The target is a lysozyme from Gammaproteobacteria, possibly one domain of a larger protein. The site is mostly helical, a hydrophobic patch bordered by charged side chains, and the binder is a 113-residue nanobody.

Target sequence: IERKKYSDEEIAQRWVNDIKVAEKCVNDWANGKNLPQGAFEAAVSITFNVGCSKLKYSTLFKHAKNGDIQAMCDQFPRWKYANGKVLRGLEIRRQKERELCLADLHKS

Starting nanobody: QVQLQESGGGLVQPGGSLRLSCAASGTGIRRVFMGWYRQAPGKERELVASIRFGGEINYAESVEGRFTISRDNVKNTLYLQMNSLKPEDTAMYYCRDFVRDSWGQGTQVTVSS

In silico complex, binder last:
Amino acid sequence: IERKKYSDEEIAQRWVNDIKVAEKCVNDWANGKNLPQGAFEAAVSITFNVGCSKLKYSTLFKHAKNGDIQAMCDQFPRWKYANGKVLRGLEIRRQKERELCLADLHKS
Amino acid sequence: QVQLQESGGGLVQPGGSLRLSCAASGTGIRRVFMGWYRQAPGKERELVASIRFGGEINYAESVEGRFTISRDNVKNTLYLQMNSLKPEDTAMYYCRDFVRDSWGQGTQVTVSS
Repeated sequence: IERKKYSDEEIAQRWVNDIKVAEKCVNDWANGKNLPQGAFEAAVSITFNVGCSKLKYSTLFKHAKNGDIQAMCDQFPRWKYANGKVLRGLEIRRQKERELCLADLHKS
Repeated sequence: QVQLQESGGGLVQPGGSLRLSCAASGTGIRRVFMGWYRQAPGKERELVASIRFGGEINYAESVEGRFTISRDNVKNTLYLQMNSLKPEDTAMYYCRDFVRDSWGQGTQVTVSS
């Protein structure tokens, strides 16, 4: 019973490991090291959520590779489906990810 | 290379409130998985609250209902609102970014009459 705290830390570590896998995917397939900070974080977040294999050849990653950051960020809302249905939780998450993606662009 | 700086600690009477802030800067993933820990003298450091991207929040049982974790992604700041403070909440409070395993230097919270 006292071991719930240690189990929470183990769960946290597994989440961290999975995030690092997603980070490698973004670096390898989306030119992640050259992305603005928010775009990089958003790309890692969606990759963790959706999976590298689905995003690897996506239009989202193509825009990232080409440095088209606005176009990249505008792709996030398209990833809101599970089992052919729009899920409100995914829709909300994608909107927040798009906001993060744009956060560090210089826009006047 | 995430750098974290806590603020907002202080001395407060039982029943009082404080709001802790953690400003995050640097490169890497710093807005995805963060949390607050605390350590009282002579005790193990314990997770108080955590927040993951997507809004999943966890609280330690001892603070649930009294503390609220939140994040402002535009300001790149993590918050801990602490209400109904008790003497046993006295501790050094640390902000952590789990992905980079980065820690702030801590901010002292002291609850005493």

Numbering runs sequentially along each chain, with no antibody scheme. All structures and effects on binding reported here come from computation rather than experiment. Each variant is built on the best design so far, called the template, and compared with it.

We begin with G28Y+E56D. The backbone of the binder's Gly28, in CDR1, hydrogen-bonds to the target's Gln37, while Glu56 in CDR2 grazes the target's Trp15. For this pair, predicted binding is lower. The model cannot place the variant reliably, so its contacts are unknown. A tyrosine may not fit where a glycine sat.

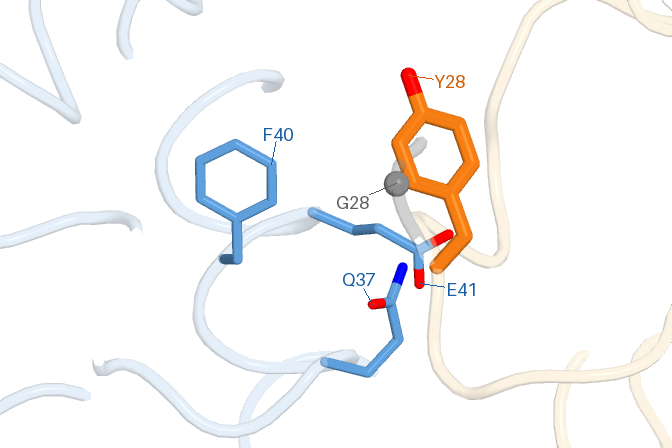
G28Y on the template's pose near Gln37, Phe40 and Glu41, with the old side chain gray, the new one orange and target residues blue. Only one of the repeated predictions is pictured each time, with dashes for its possible hydrogen bonds; the text counts only contacts that most of the models share.

In G26Y+T27S+R31K+F53T, the first two CDR1 positions only brush the target's Gln37. The binder's Arg31 forms salt bridges with Glu41 and Asp104, and Phe53 in CDR2 rests against Ser45, Lys96, Glu97 and Leu100. This variant is expected to bind much less tightly than the template. No dependable pose emerges, though losing the large phenyl ring is a reasonable suspect.

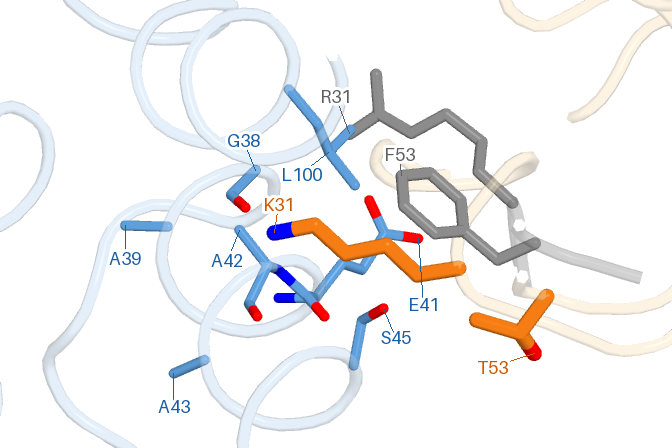
R31K and F53T on the template's pose, near the target's Glu41, Ser45 and Leu100.

G26N+R96W changes the peripheral Gly26 and the binder's Arg96, a CDR3 residue paired with the target's Glu9. With both edits in place, the binder is predicted to bind worse. Its position is uncertain, but tryptophan cannot replace a salt bridge.

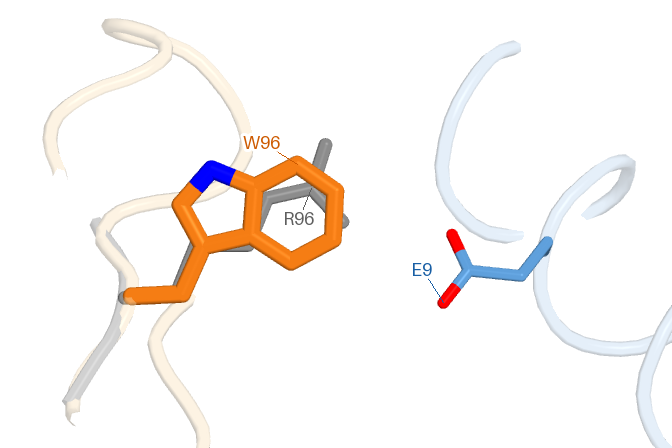
R96W on the template's pose, beside the target's Glu9.

F53E+R100Y replaces the binder's Phe53, which lies near the target's Glu97, and Arg100, which pairs with Glu23 from CDR3. In terms of modelled binding, this is a step backward. There is no trustworthy structure, but adding negative charge and removing positive charge near target glutamates could both hurt.

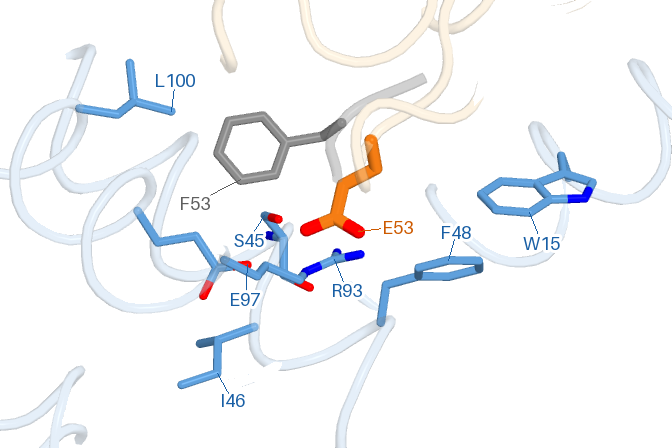
F53E on the template's pose, among the target's Ser45, Phe48, Arg93 and Glu97.

G54N+V99Y alters Gly54 in CDR2, just within reach of the target's Arg93, and Val99 in CDR3, which leans on Ile19. Predicted affinity falls. The pose is again unresolved, leaving crowding by the tyrosine as only a guess.

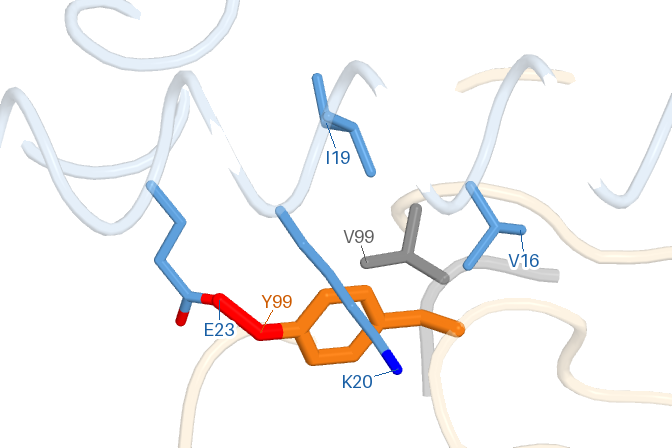
V99Y with the target's Val16, Ile19, Lys20 and Glu23.

I29Y+R31Q+F53Y+R96F touches all three loops. The binder's Ile29 nestles against the target's Glu23, Phe40, Glu41 and Val44, Phe53 sits by Leu100, and the arginines pair with Glu41, Asp104 and Glu9. Computed binding is lower. Without a reliable pose the cause is unclear, although neither arginine's replacement can form a salt bridge.

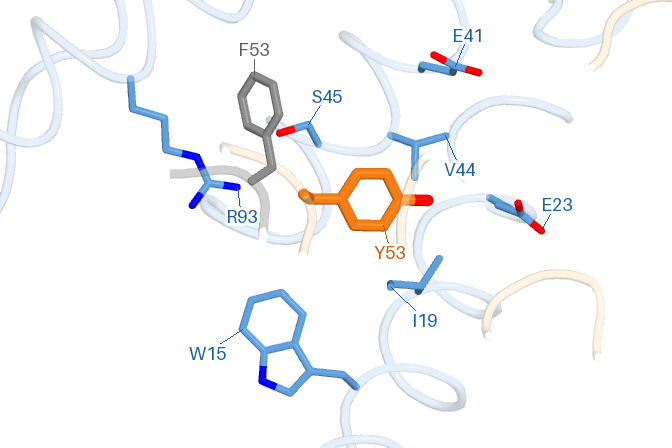
F53Y amid the target's Trp15, Ile19, Val44 and Ser45.

T27I+R31Y+V32I+F53P combines two lightly engaged binder residues, Thr27 by the target's Gln37 and Val32 by Ile19 and Glu41, with the well-connected Arg31 and Phe53. The prediction is that it should bind less tightly. It too lacks a settled pose. Proline may distort CDR2, and tyrosine gives up the charge at 31.

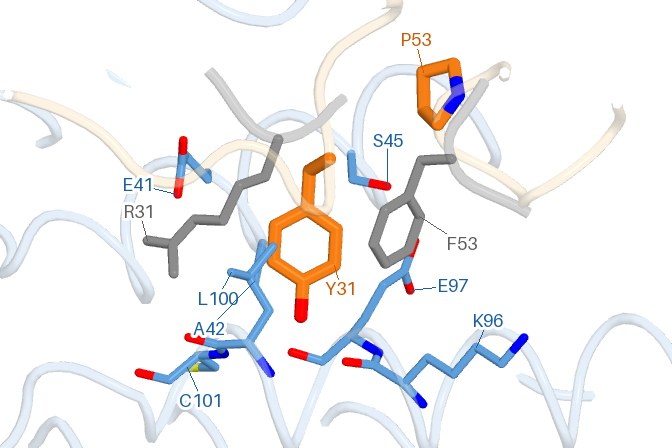
R31Y and F53P on the template's pose, near the target's Glu41, Ser45 and Leu100.

R52I is a single edit in CDR2, where the arginine lies against the target's Trp15. With it in place, the binder is predicted to bind far better, and this becomes the template. Ile52 keeps Trp15 and also reaches Ile19. The whole pose shifts, bringing the binder's Val32 onto Ile19, Phe53 onto Val44 and Arg30 onto Phe40, while the Gly28 hydrogen bond and the Arg31 bridge to Asp104 go. A nonpolar side chain probably suits this greasy spot because it can be buried without stripping water from a charge.

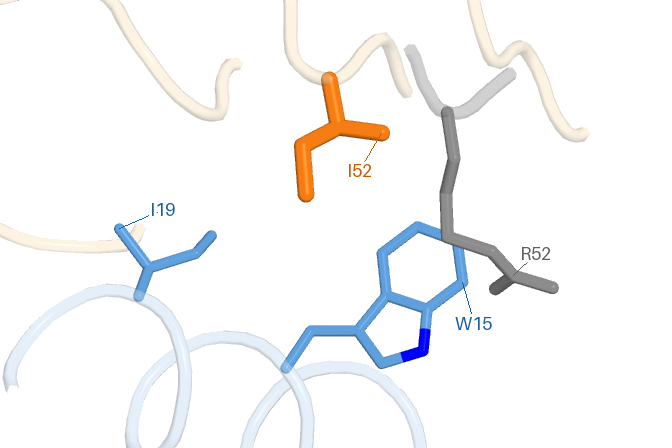
R52I against the target's Trp15 and Ile19.

I29F+V32L enlarges two CDR1 residues. In the shifted pose, Ile29 only skims the target's Gln37, and Val32 touches Ile19. In terms of predicted binding, this is an improvement, and both edits are kept. Phe29 makes a backbone hydrogen bond to Gln37, Leu32 meets Glu41 and Val44, and the binder's Arg31 regains Asp104, though framework Arg71 loses Glu41. Leucine's longer reach may fill the interface better, but the edits cannot be separated.

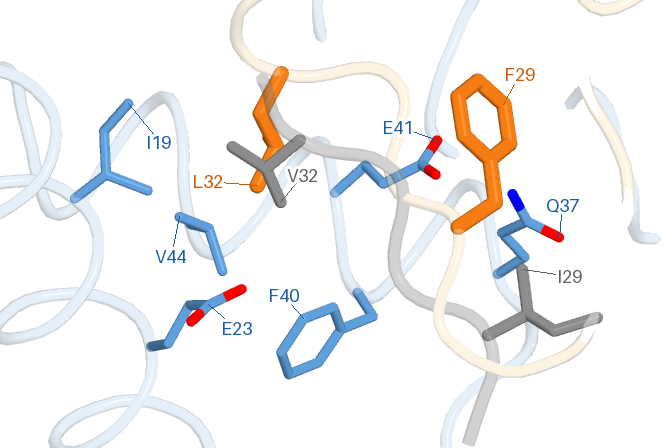
V32L and I29F near the target's Ile19, Gln37, Glu41 and Val44.

R31S+F33G shrinks two CDR1 residues: Arg31, bridged to the target's Glu41 and Asp104, and Phe33, which covers Ala12, Trp15, Val16 and Ile19. Predicted affinity falls steeply. Ser31 makes only glancing contact, Gly33 makes none that persists, and the pose moves. Losing salt bridges and uncovering the hydrophobic patch likely both cost something.

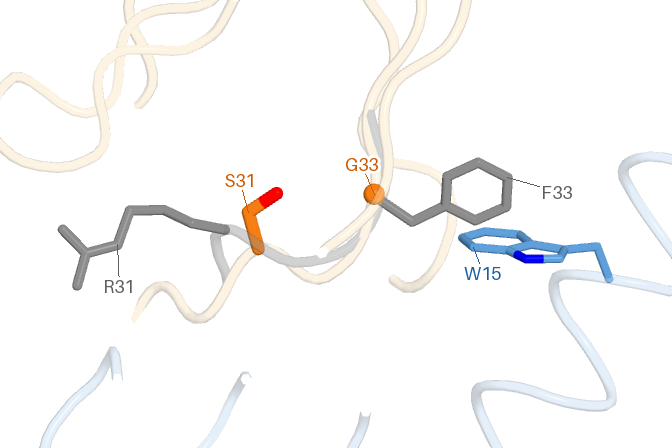
R31S and F33G with the target's Trp15, the old binder overlaid on the new pose.

F29S+N58R changes Phe29, whose backbone bonds to the target's Gln37, and Asn58 in CDR2, which has no lasting contact. Modelled binding holds about steady, and the template stays. Ser29 largely lets go of Gln37, but the binder's Arg30 picks it up, and Arg58 settles against Trp15. Arg31 loses its bridge to Asp104. Gains and losses may simply cancel.

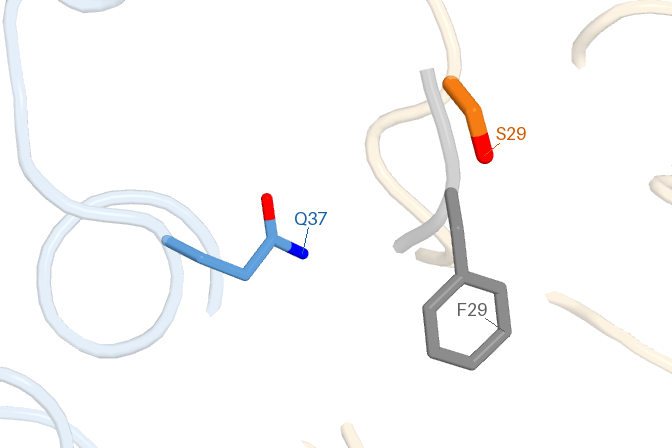
F29S beside the target's Gln37.

In G54I+F98L, Gly54 hardly reaches the target's Arg93, while Phe98 in CDR3 rests on Ala12. This variant is predicted to bind more tightly and becomes the template. Ile54 lies along Arg93, Lys96 and Glu97, whereas Leu98 only brushes Ala12 and Val16. Long charged side chains have nonpolar stems that isoleucine can cover, making G54I the likelier contributor, though it is not tested alone.

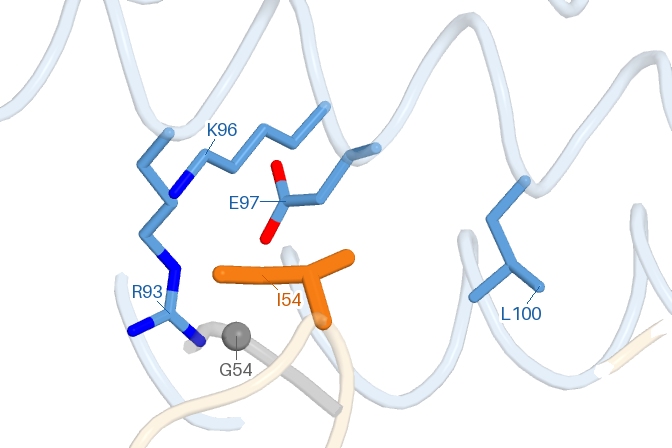
G54I by the target's Arg93, Lys96, Glu97 and Leu100, the old binder overlaid on the new pose.

F29H+R30Y+I52M+G55D spans CDR1 and CDR2. Phe29 bonds to the target's Gln37, Arg30 lies on Phe40 and Glu41, Ile52 touches Trp15 and Ile19, and Gly55 has no stable partner. With these edits, the binder is expected to bind better, and all four carry forward.

His29 fits against Lys33, Gln37 and Phe40 and hydrogen-bonds to the backbone of Leu35, while Tyr30 takes over the backbone bond to Gln37. The longer, still nonpolar Met52 extends to Phe48, and Asp55 pairs with Lys96. Elsewhere the binder's Arg71 recovers Glu41 and Arg31 loses Asp104. Any of these edits could account for the gain.

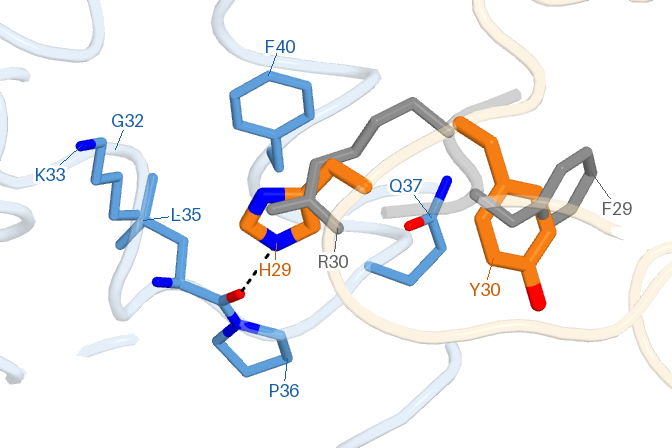
F29H and R30Y by the target's Lys33, Leu35, Gln37 and Phe40, the old binder overlaid on the new pose.

Y30Q+I54T replaces Tyr30, bonded to the target's Gln37, and Ile54, now against Lys96, Glu97 and Leu100. In terms of computed binding, this is a step backward. Both new residues make only faint contact, and the binder's His29 loses its hold on Lys33, Leu35 and Gln37. Smaller, more polar side chains seem to cover these edges less well, even with Arg31 reaching Asp104 again.

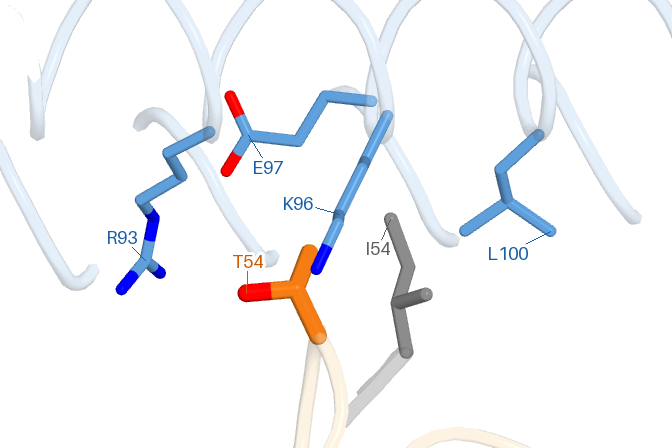
I54T near the target's Arg93, Lys96, Glu97 and Leu100.

In R31L+F33L+F53Y+E56R, Arg31 starts out paired with the target's Glu41 and Glu56 with Arg93. Phe33 covers the Trp15 patch, and Phe53 now sits among Ile19, Val44, Ser45 and Phe48. Predicted affinity drops sharply. Both salt bridges go, although Leu31 makes a backbone bond to Glu41 and Arg56 finds Trp15 and Phe48. Leu33 retains only Trp15 and Val16, and Tyr53 moves to Leu100. Poorer packing and lost charge pairing probably add up.

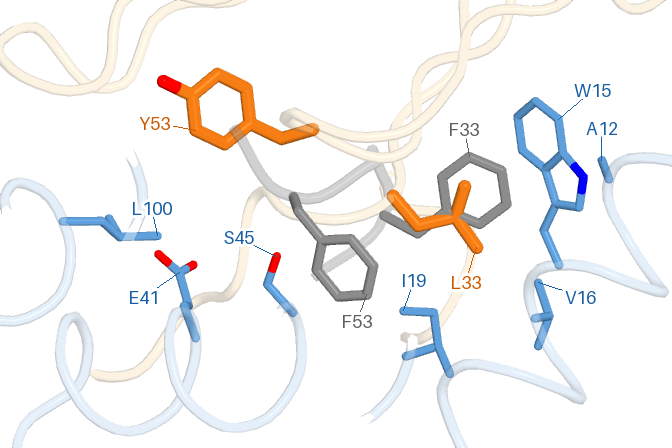
F33L and F53Y with the target's Ala12, Trp15, Val16, Ile19 and Leu100.

L32Y+D55G changes Leu32, tucked against the target's Ile19, Phe40, Glu41 and Val44, and Asp55, the partner of Lys96. Modelled binding is much lower. Tyr32 keeps leucine's contacts and adds a hydrogen bond to Glu23, but the Lys96 bridge vanishes and the binder's His29 comes away from Lys33, Leu35 and Gln37. The bulkier ring may displace CDR1, or the missing charge may be responsible.

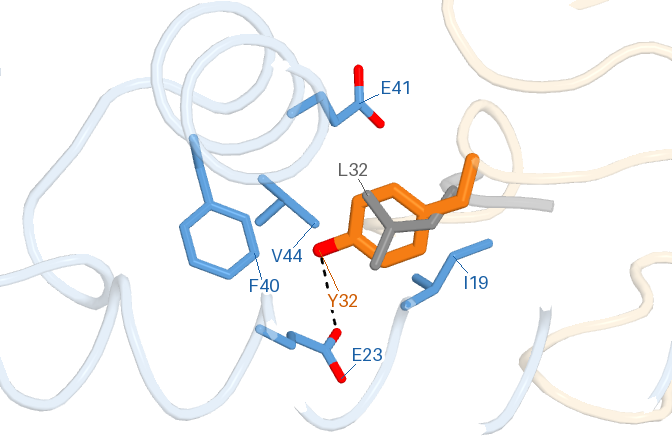
L32Y among the target's Ile19, Glu23, Phe40, Glu41 and Val44.

F33N changes only the ring that covers the target's Ala12, Trp15, Val16 and Ile19. The variant is expected to bind far less tightly. Asn33 holds just Ile19, and CDR1 rearranges, costing the binder's His29 its bond to Leu35. Here the loss belongs to one edit, presumably because a small polar amide cannot cover a broad nonpolar surface.

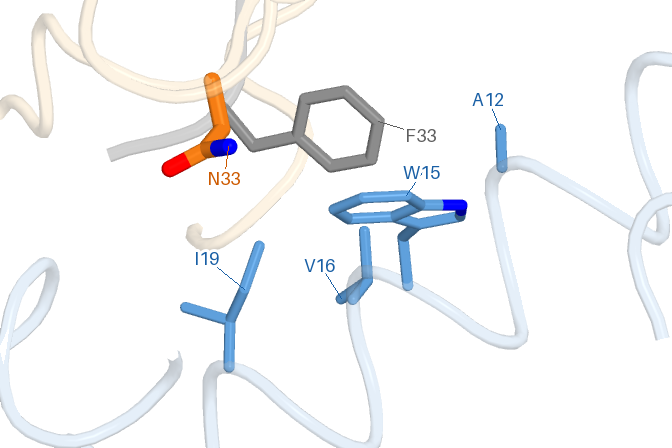
F33N facing the target's Ala12, Trp15, Val16 and Ile19.

G28A+F33I+F53Y+R100P alters Gly28, at the fringe of the target's Gln37, both phenylalanines on the hydrophobic patch, and Arg100, paired with Glu23. With these edits, the binder is predicted to bind much worse. Ile33 misses Ala12, Tyr53 keeps only Ile19 and Phe48, and Ala28 and Pro100 have no lasting contact. His29 loses its grip too. Similar hydrophobic side chains may not reproduce phenylalanine's fit, though the lost salt bridge could matter as well.

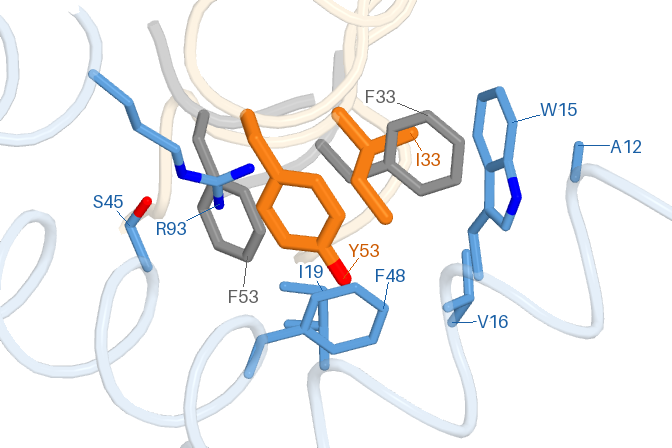
F53Y and F33I with the target's Ala12, Trp15, Val16, Ile19 and Phe48.

The best design overall is therefore the template produced by F29H+R30Y+I52M+G55D. Relative to the start it carries I29H+R30Y+V32L+R52M+G54I+G55D+F98L, and it is predicted to bind far better, with a confidently modelled interface.

Final nanobody: QVQLQESGGGLVQPGGSLRLSCAASGTGHYRLFMGWYRQAPGKERELVASIMFIDEINYAESVEGRFTISRDNVKNTLYLQMNSLKPEDTAMYYCRDLVRDSWGQGTQVTVSS

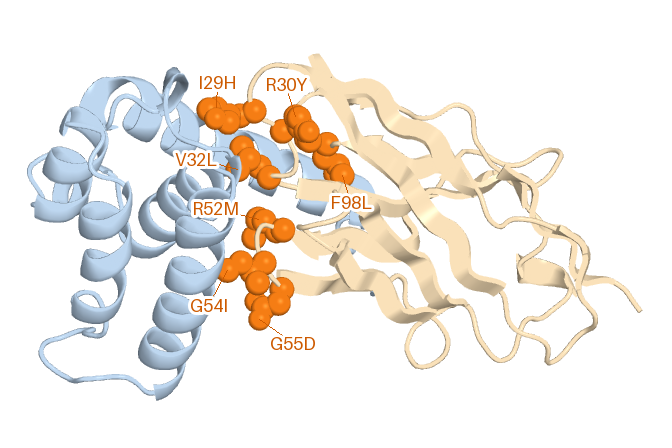
The final complex, with the target pale blue, the binder pale orange and side chains that differ from the start as orange spheres.

The predictions favor, above all, nonpolar cover for the target's Ala12, Trp15, Val16, Ile19, Phe40, Val44 and Phe48. The clearest evidence comes from single edits: the binder does best with phenylalanine at 33 and with a hydrophobic residue in place of arginine at 52. Leu32, Phe53 and Ile54 extend that cover, though their support comes from combined edits.

Around this core, the predictions favor matching charges: the binder's Arg31 and Arg71 with Glu41, Arg96 with Glu9, Arg100 with Glu23, Asp55 with Lys96 and Glu56 with Arg93. At the edge, His29 and Tyr30 supply hydrogen bonds to Leu35 and Gln37. What they discourage is shrinking Phe33 or making it polar and, less certainly, replacing Phe53, enlarging Leu32 to tyrosine or giving up those charge pairs.